The target was a ferritin/DPS domain-containing protein from Pseudomonadota: MGSAKRFRSAPECYASALAIEHEAARRYREFAELLEDHGDRRTAALLRELAHFQEERVAALLTRSKGLALPQLEAWRYSWIDDAPPDKVAHELVYHLMTPHDALAIALGAERRAAAFFRQVGADAEDAGLARLAAEIVEEDEHQIARIEEAIARVPRPFRYGEDYEAFVMC

The starting nanobody, numbered sequentially, was: EVQLVESGGGLVQPGRSLTLSCAASGSISSSIIMGWYRQAPGKQRELVAAIRGGRTPYADSVKGRFTISRDNAKNSIYLQMNSLRPEDTALYYCARISLRRTLPDYWGQGTQVTVSS

Predicted structure:
């Protein structure tokens, strides 16, 4: 995870938040479709619900940032899910190996990283409105983290997961 | 940190077989995805085989001819390549593949396979 950049303006914070939430929504819908195809309907339904919440947050962020000149950001430069454009062939073969536990673990790590990002936005904010928005997002992310943690406890664990999986995937 | 060292490449005639090996210096548990990529001259790297636990998906171009396997005791993975064709000529890389990124987080240096008469 490489974002050490301090945000100095509301437009930069909104642009970053939009990039993160757009990527989350896209990936959660992709995972849901994959799991549906595998017959994992319960996990797919949760991922679709998470995607929906992220889409609603995107809409709220767009409304709140209306009239601001938002900078263009390269979504893959954030270490949320991807830090380089994906190879489609690699995606297909690797997705054959994904389980419901993996999808939830990836989502959990992403929500934890998003919560950490928005905590930093709130800590750095000089604008009270932005600080309140960041706090609202953190609270929502913590709620979603709890939901994902509960769901992970109910899905099969077909492998022995090591410290690398915990650190690299789930955080 | 994981270091990956490939071996077993060489020059072979079409129709022959070759086995590639990849030794890992760090632990590669059953939950970790390992794979073989190849890069032919002028082309992008492509994932040709992957392994996680008992599952071994293959790219269509090699299905039925290549077999990936893992030996946990030796902390190694292998690629058995049968019925080799000139189009299999490439630099072959062992990789550890991140589920999150669907891309390798560790690569070997590669081993050259050349198939020609």
């Amino acid at each position: 995870m490489g974002s050490a950049k301090r945000f100095r303006s509301a437009p930069e914070c909104y642009a970053s938040a939009l990039a993160i939430e757009h990527e989350a929504a896209r990936r959660y819908r992709e995972f849901a479709e994959l799991l549906e195809d595998h017959g994992d309907r319960r996990t797919a339904a949760l991922l679709r619900e998470l995607a929906h919440f992220q889409e609603e947050r995107v809409a709220a962020l767009l409304t709140r940032s209306k009239g601001l000149a938002l900078p263009q950001l390269e979504a893959w430069r954030y270490s949320w899910i991807d830090d380089a454009p994906p190879d489609k062939v690699a995606h297909e073969l690797v997705y054959h190996l994904m389980t419901p536990h993996d999808a939830l673990a990836i989502a959990l790590g992403a929500e934890r990283r998003a919560a950490a990002f928005f905590r930093q936005v709130g800590a750095d904010a000089e604008d009270a409105g932005l600080a309140r928005l960041a706090a609202e997002i953190v609270e929502e992310d913590e709620h979603q983290i709890a939901r994902i943690e509960e769901a992970i406890a109910r899905v099969p664990r077909p492998f022995r997961y090591g410290e690398d999986y915990e650190a690299f995937v789930m955080c | 940190e994981v270091q990956l060292v490939e071996s077993g490449g060489g020059l072979v005639q079409p129709g022959r077989s070759l086995t590639l090996s990849c030794a890992a210096s760090g632990s590669i548990s059953s939950s970790i995805i390992m794979g073989w990529y190849r890069q032919a001259p002028g082309k992008q790297r492509e994932l040709v085989a992957a392994i996680r636990g008992g599952r071994t998906p293959y790219a269509d171009s090699v299905k039925g001819r290549f077999t990936i396997s893992r030996d946990n005791a030796k902390n190694s993975i292998y690629l058995q390549m049968n019925s080799l064709r000139p189009e299999d000529t490439a630099l072959y890389y062992c990789a550890r593949i991140s589920l999150r990124r669907t891309l390798p987080d560790y690569w070997g240096q590669g081993t050259q396979v050349t198939v020609s008469s």

All structures and shifts in binding were computed, not measured.

The first mutant, T102P, replaced a CDR3 threonine that hydrogen-bonded to target His91 and touched Val94 and Tyr95. Its predicted affinity was maintained, so the starting design remained the incumbent. Proline lay against all three residues without the hydrogen bond, suggesting that bond was dispensable.

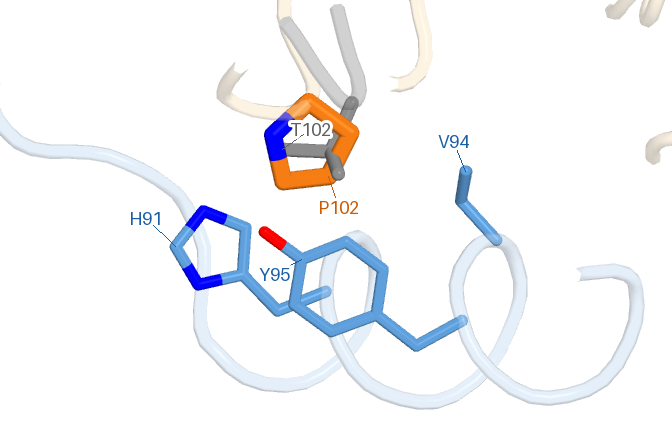
T102P beside target His91, Val94 and Tyr95, with the old side chain gray, the new orange and target residues blue. Throughout, dashed lines are the polar contacts of just the one model drawn; the text follows the consensus of the predictions, so the two can differ.

Y58E altered a CDR2 tyrosine that only grazed target Leu93. With this change introduced, modelled affinity held steady. Glutamate was just as peripheral, which probably explained the tolerance.

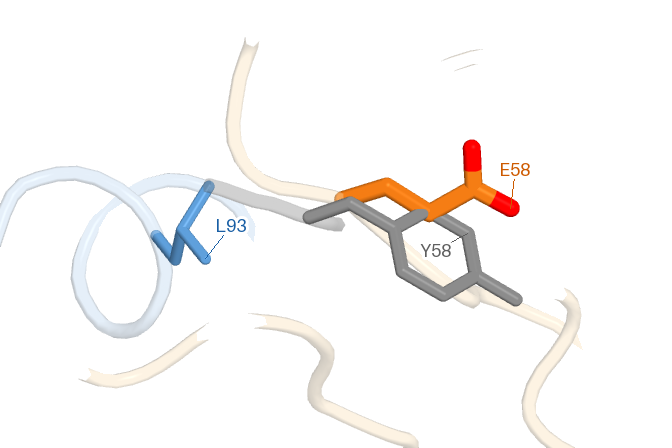
Y58E near target Leu93.

L99D replaced a CDR3 leucine resting against target Met98 and Asp102. The mutant was predicted to underperform the incumbent by a wide margin. The binder shifted, and its Ser31 and Arg52 left target Phe159. Aspartate formed a salt bridge with target Arg160, but trading hydrophobic contact for a negative charge beside Asp102 likely cost more.

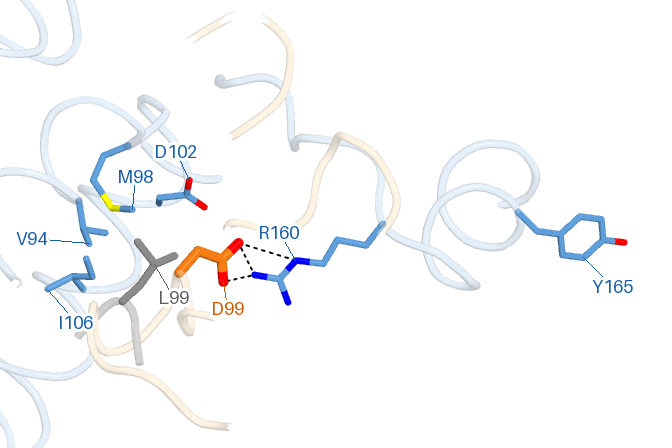
L99D with target Met98, Asp102 and Arg160.

S31Y+L99N changed that same leucine along with a CDR1 serine touching target Phe159 and Tyr161. The prediction was reduced binding. In a shifted pose, Tyr31 met target Pro158 and Phe159, while Asn99 hydrogen-bonded to target Asp102 but lacked the Met98 contact. This mutant alone could not assign the loss to either change.

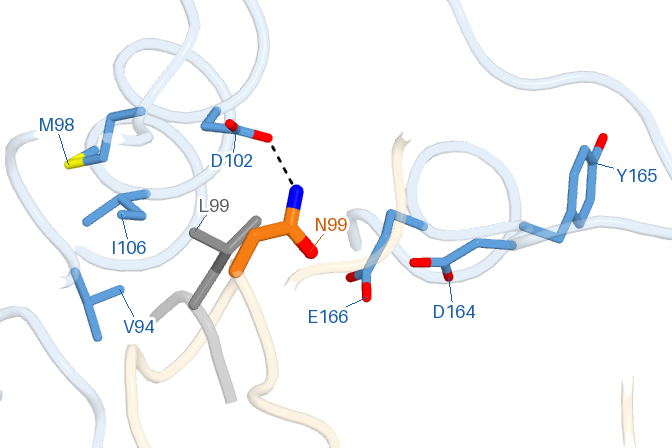
L99N with target Met98 and Asp102.

R96P removed a CDR3 arginine that formed a salt bridge with target Asp164. Computed binding strength seemed lower than the incumbent's. Proline met target Tyr165 and Phe168, but the binder moved and lost contacts with target Val94, Met98 and Tyr161. The missing charge pair or proline's constrained backbone may have been responsible.

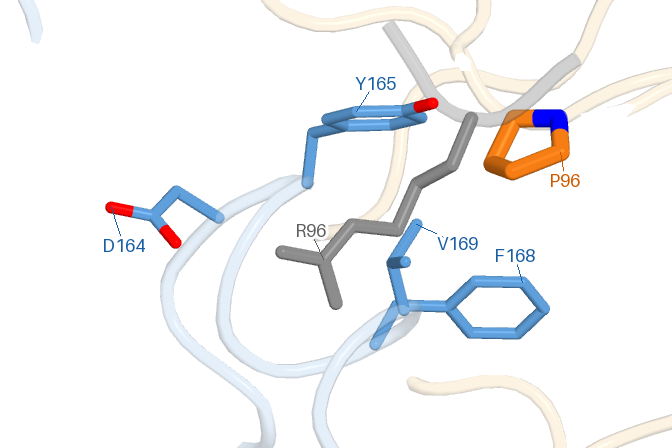
R96P with target Asp164, Tyr165 and Phe168.

S31M+I33F changed two CDR1 residues, the serine by target Phe159 and Tyr161 and an isoleucine on target Leu97. Relative to the incumbent, the pair lowered predicted affinity. Phe33 reached target Val94 as well as Leu97, whereas Met31 found no stable partner. Either lost contact at 31 or added bulk at 33 could have contributed.

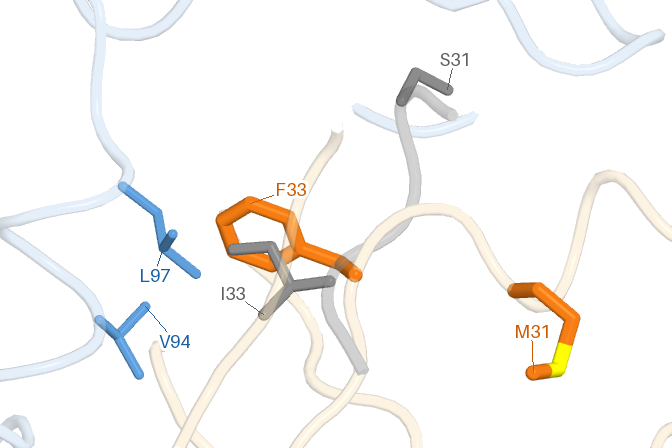
S31M+I33F near target Val94 and Leu97, with the old binder overlaid on the new pose.

S31Y alone replaced the serine beside target Phe159 and Tyr161. Predicted affinity increased, and this mutant became the incumbent. Tyrosine kept both contacts, reached target Tyr165, and hydrogen-bonded to Asp164 and the Gly162 backbone; binder Ile32, Ile33 and Leu99 also gained target Phe168. A ring bearing a hydroxyl apparently suited this aromatic and polar patch. The result also implicated L99N in the earlier pair's loss.

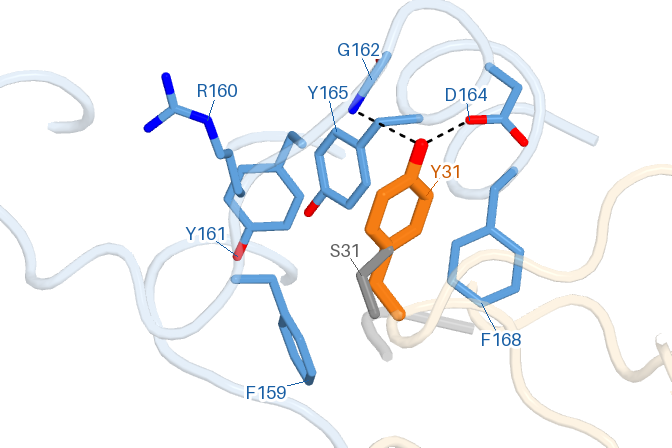
S31Y with target Phe159, Tyr161, Gly162, Asp164 and Tyr165.

R52K changed a CDR2 arginine that touched target Leu97 and Phe159, hydrogen-bonded to the Leu97 backbone and paired with Asp102. With lysine introduced, modelled affinity fell. The hydrogen bond and salt bridge survived, but the Phe159 contact vanished and binder Tyr31 lost target Gly162. Arginine's broad guanidinium group seemed to supply more than charge.

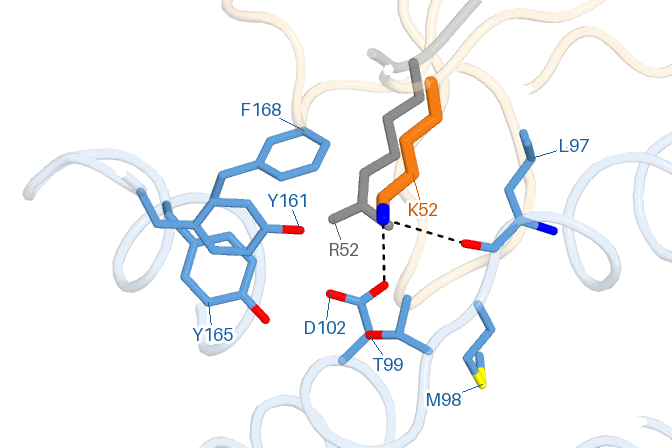
R52K with target Leu97 and Asp102.

I33P replaced the isoleucine then touching target Leu97 and Phe168. The mutant was expected to track the incumbent closely and was not kept. Proline retained only Phe168, so contact with Leu97 from this position appeared unnecessary.

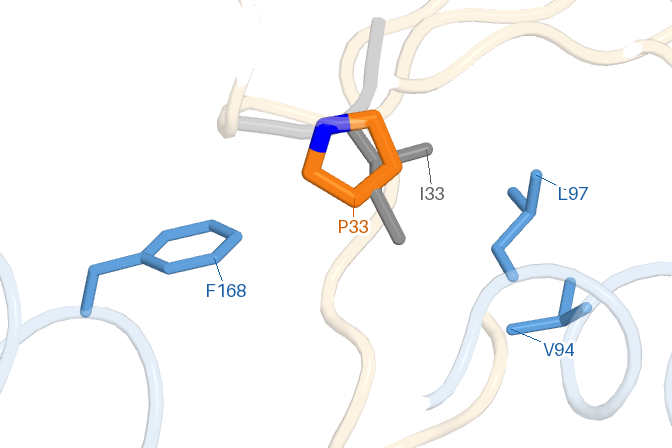
I33P with target Leu97 and Phe168.

R101I removed a CDR3 arginine that, in the incumbent, formed a salt bridge with target Asp82. The prediction was essentially unchanged binding, and arginine stayed. Isoleucine rested against Asp82, and binder Leu99 gained target Val94. Perhaps the salt bridge was worth little, or the new packing offset its loss.

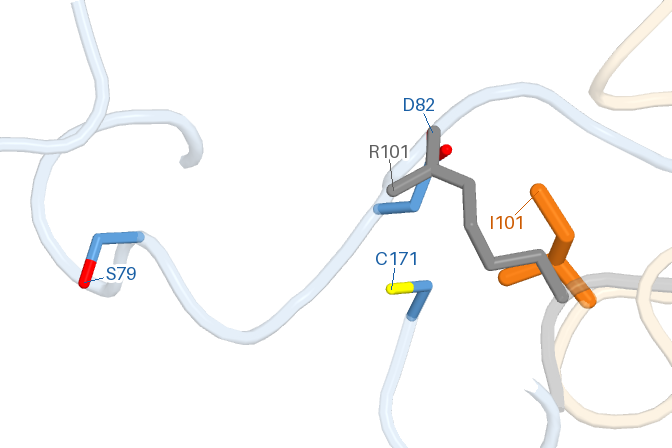
R101I beside target Asp82.

S30I+T102F changed a CDR1 serine that brushed target Phe159 and the threonine against target His91, Val94 and Tyr95. Computed binding was stronger than the incumbent's, and both changes were carried forward with S31Y. Ile30 settled on target Phe159, while Phe102 contacted target Val94, Tyr95, Met98 and Ile106. Both plausibly buried more hydrophobic surface, though neither was tested alone.

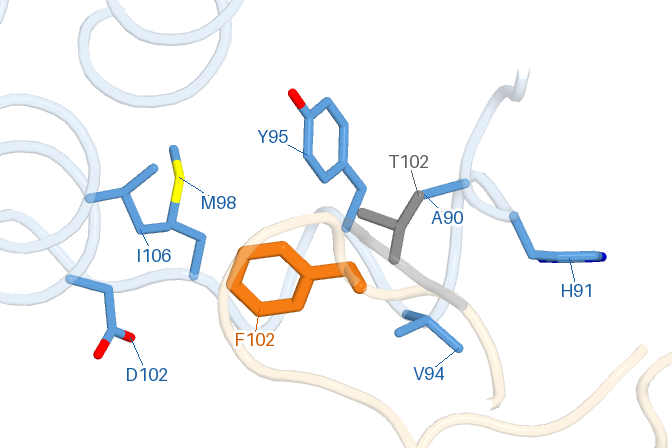
T102F with target Val94, Tyr95, Met98 and Ile106.

Y31R replaced the tyrosine that lay against target Phe159, Arg160, Tyr161 and Tyr165 and hydrogen-bonded to Gly162 and Asp164. Against the new incumbent, it sharply lowered predicted affinity. Arginine kept only Phe159 and sat near target Arg157, so charge repulsion probably compounded the lost packing and hydrogen bonds.

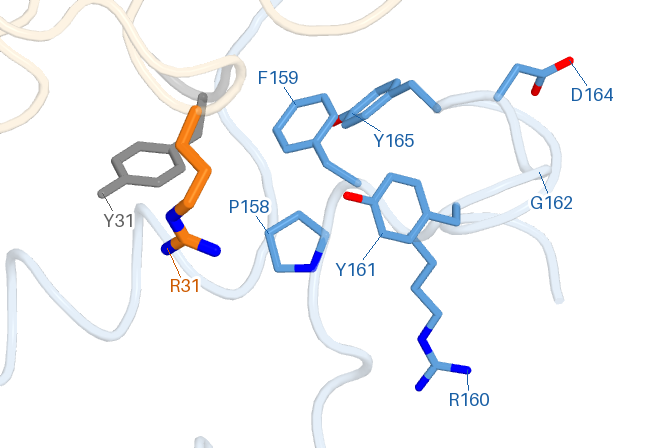
Y31R with target Phe159, Tyr161, Asp164 and Tyr165.

I33Y enlarged the binder residue resting on target Leu97. Predicted affinity decreased greatly. Tyrosine added contact with target Val94 and hydrogen bonds to the Leu97 and Met98 backbones, but binder Tyr31 lost both its hydrogen bonds and Leu99 left target Tyr165. A large ring here seemed to disturb more valuable interactions nearby.

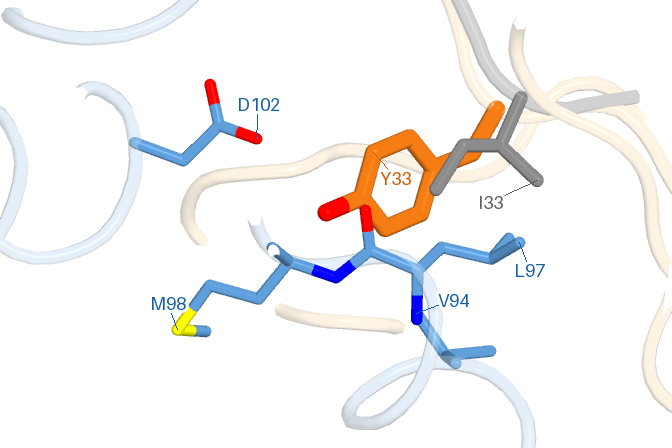
I33Y with target Val94, Leu97 and Met98.

R52G removed the side chain that engaged target Leu97, Asp102 and Phe159. With glycine introduced, modelled affinity fell steeply. Only a faint Leu97 contact remained, and binder Tyr31 lost its bond to target Asp164. Together with the lysine result, this suggested that Arg52 was an anchor.

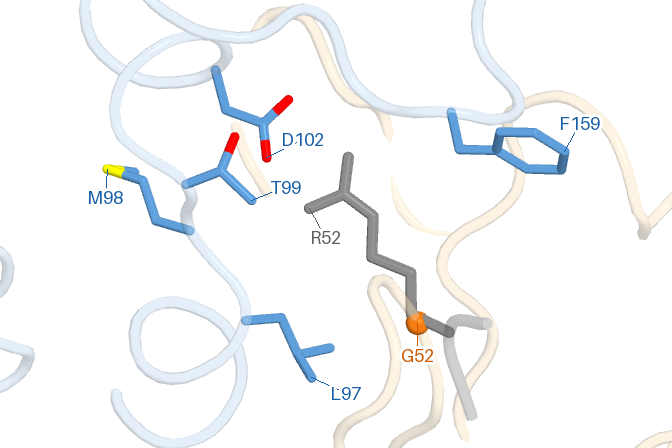
R52G with target Leu97, Asp102 and Phe159.

Y31V shortened the tyrosine spanning the target patch from Phe159 to Tyr165. The mutant was predicted to underperform the incumbent. Valine still touched target Phe159, Tyr161 and Tyr165 but lost Arg160 and both hydrogen bonds, so hydrophobic contact apparently supplied only part of tyrosine's contribution.

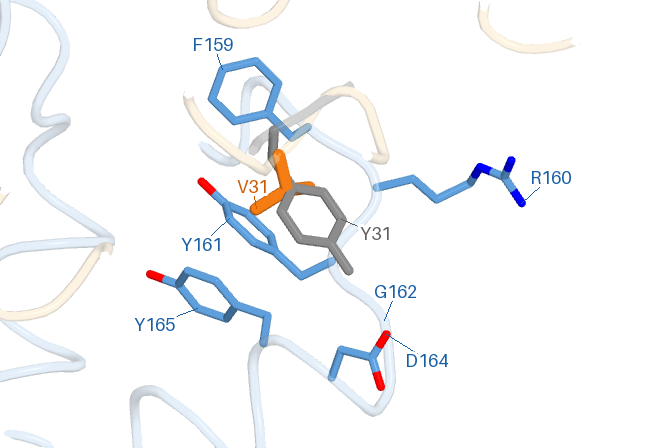
Y31V with target Phe159, Tyr161 and Tyr165.

The best design overall was S30I+S31Y+T102F, predicted to bind better than the start and with a confidently modelled interface: EVQLVESGGGLVQPGRSLTLSCAASGSISIYIIMGWYRQAPGKQRELVAAIRGGRTPYADSVKGRFTISRDNAKNSIYLQMNSLRPEDTALYYCARISLRRFLPDYWGQGTQVTVSS

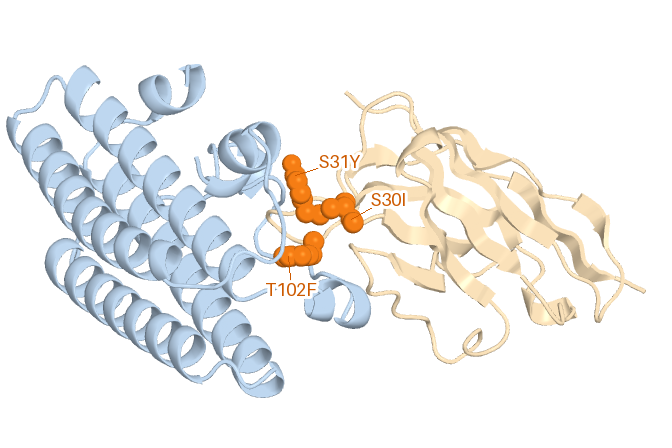
The final complex, with the target pale blue, the binder pale orange and side chains differing from the start as orange spheres.

The predictions favored a binder that covered two target patches. Against the stretch from Phe159 to Tyr165, they favored tyrosine at binder position 31, combining aromatic packing with hydrogen bonds. Against target Val94, Tyr95, Met98 and Ile106, they favored binder Phe102, supported only as a pair with Ile30 on the first patch. Binder Arg52 linked target Leu97, Asp102 and Phe159, and even lysine fell short there. In the binder's CDR3, hydrophobic leucine was preferred at 99, and arginine over proline at 96.

The binder changes to avoid were aspartate or asparagine at 99, arginine or valine in place of Tyr31, and tyrosine, possibly any large ring, at 33. Positions 58 and 101 each tolerated the one change tried. Extra contacts brought no predicted benefit when they came at the expense of Tyr31's hydrogen bonds.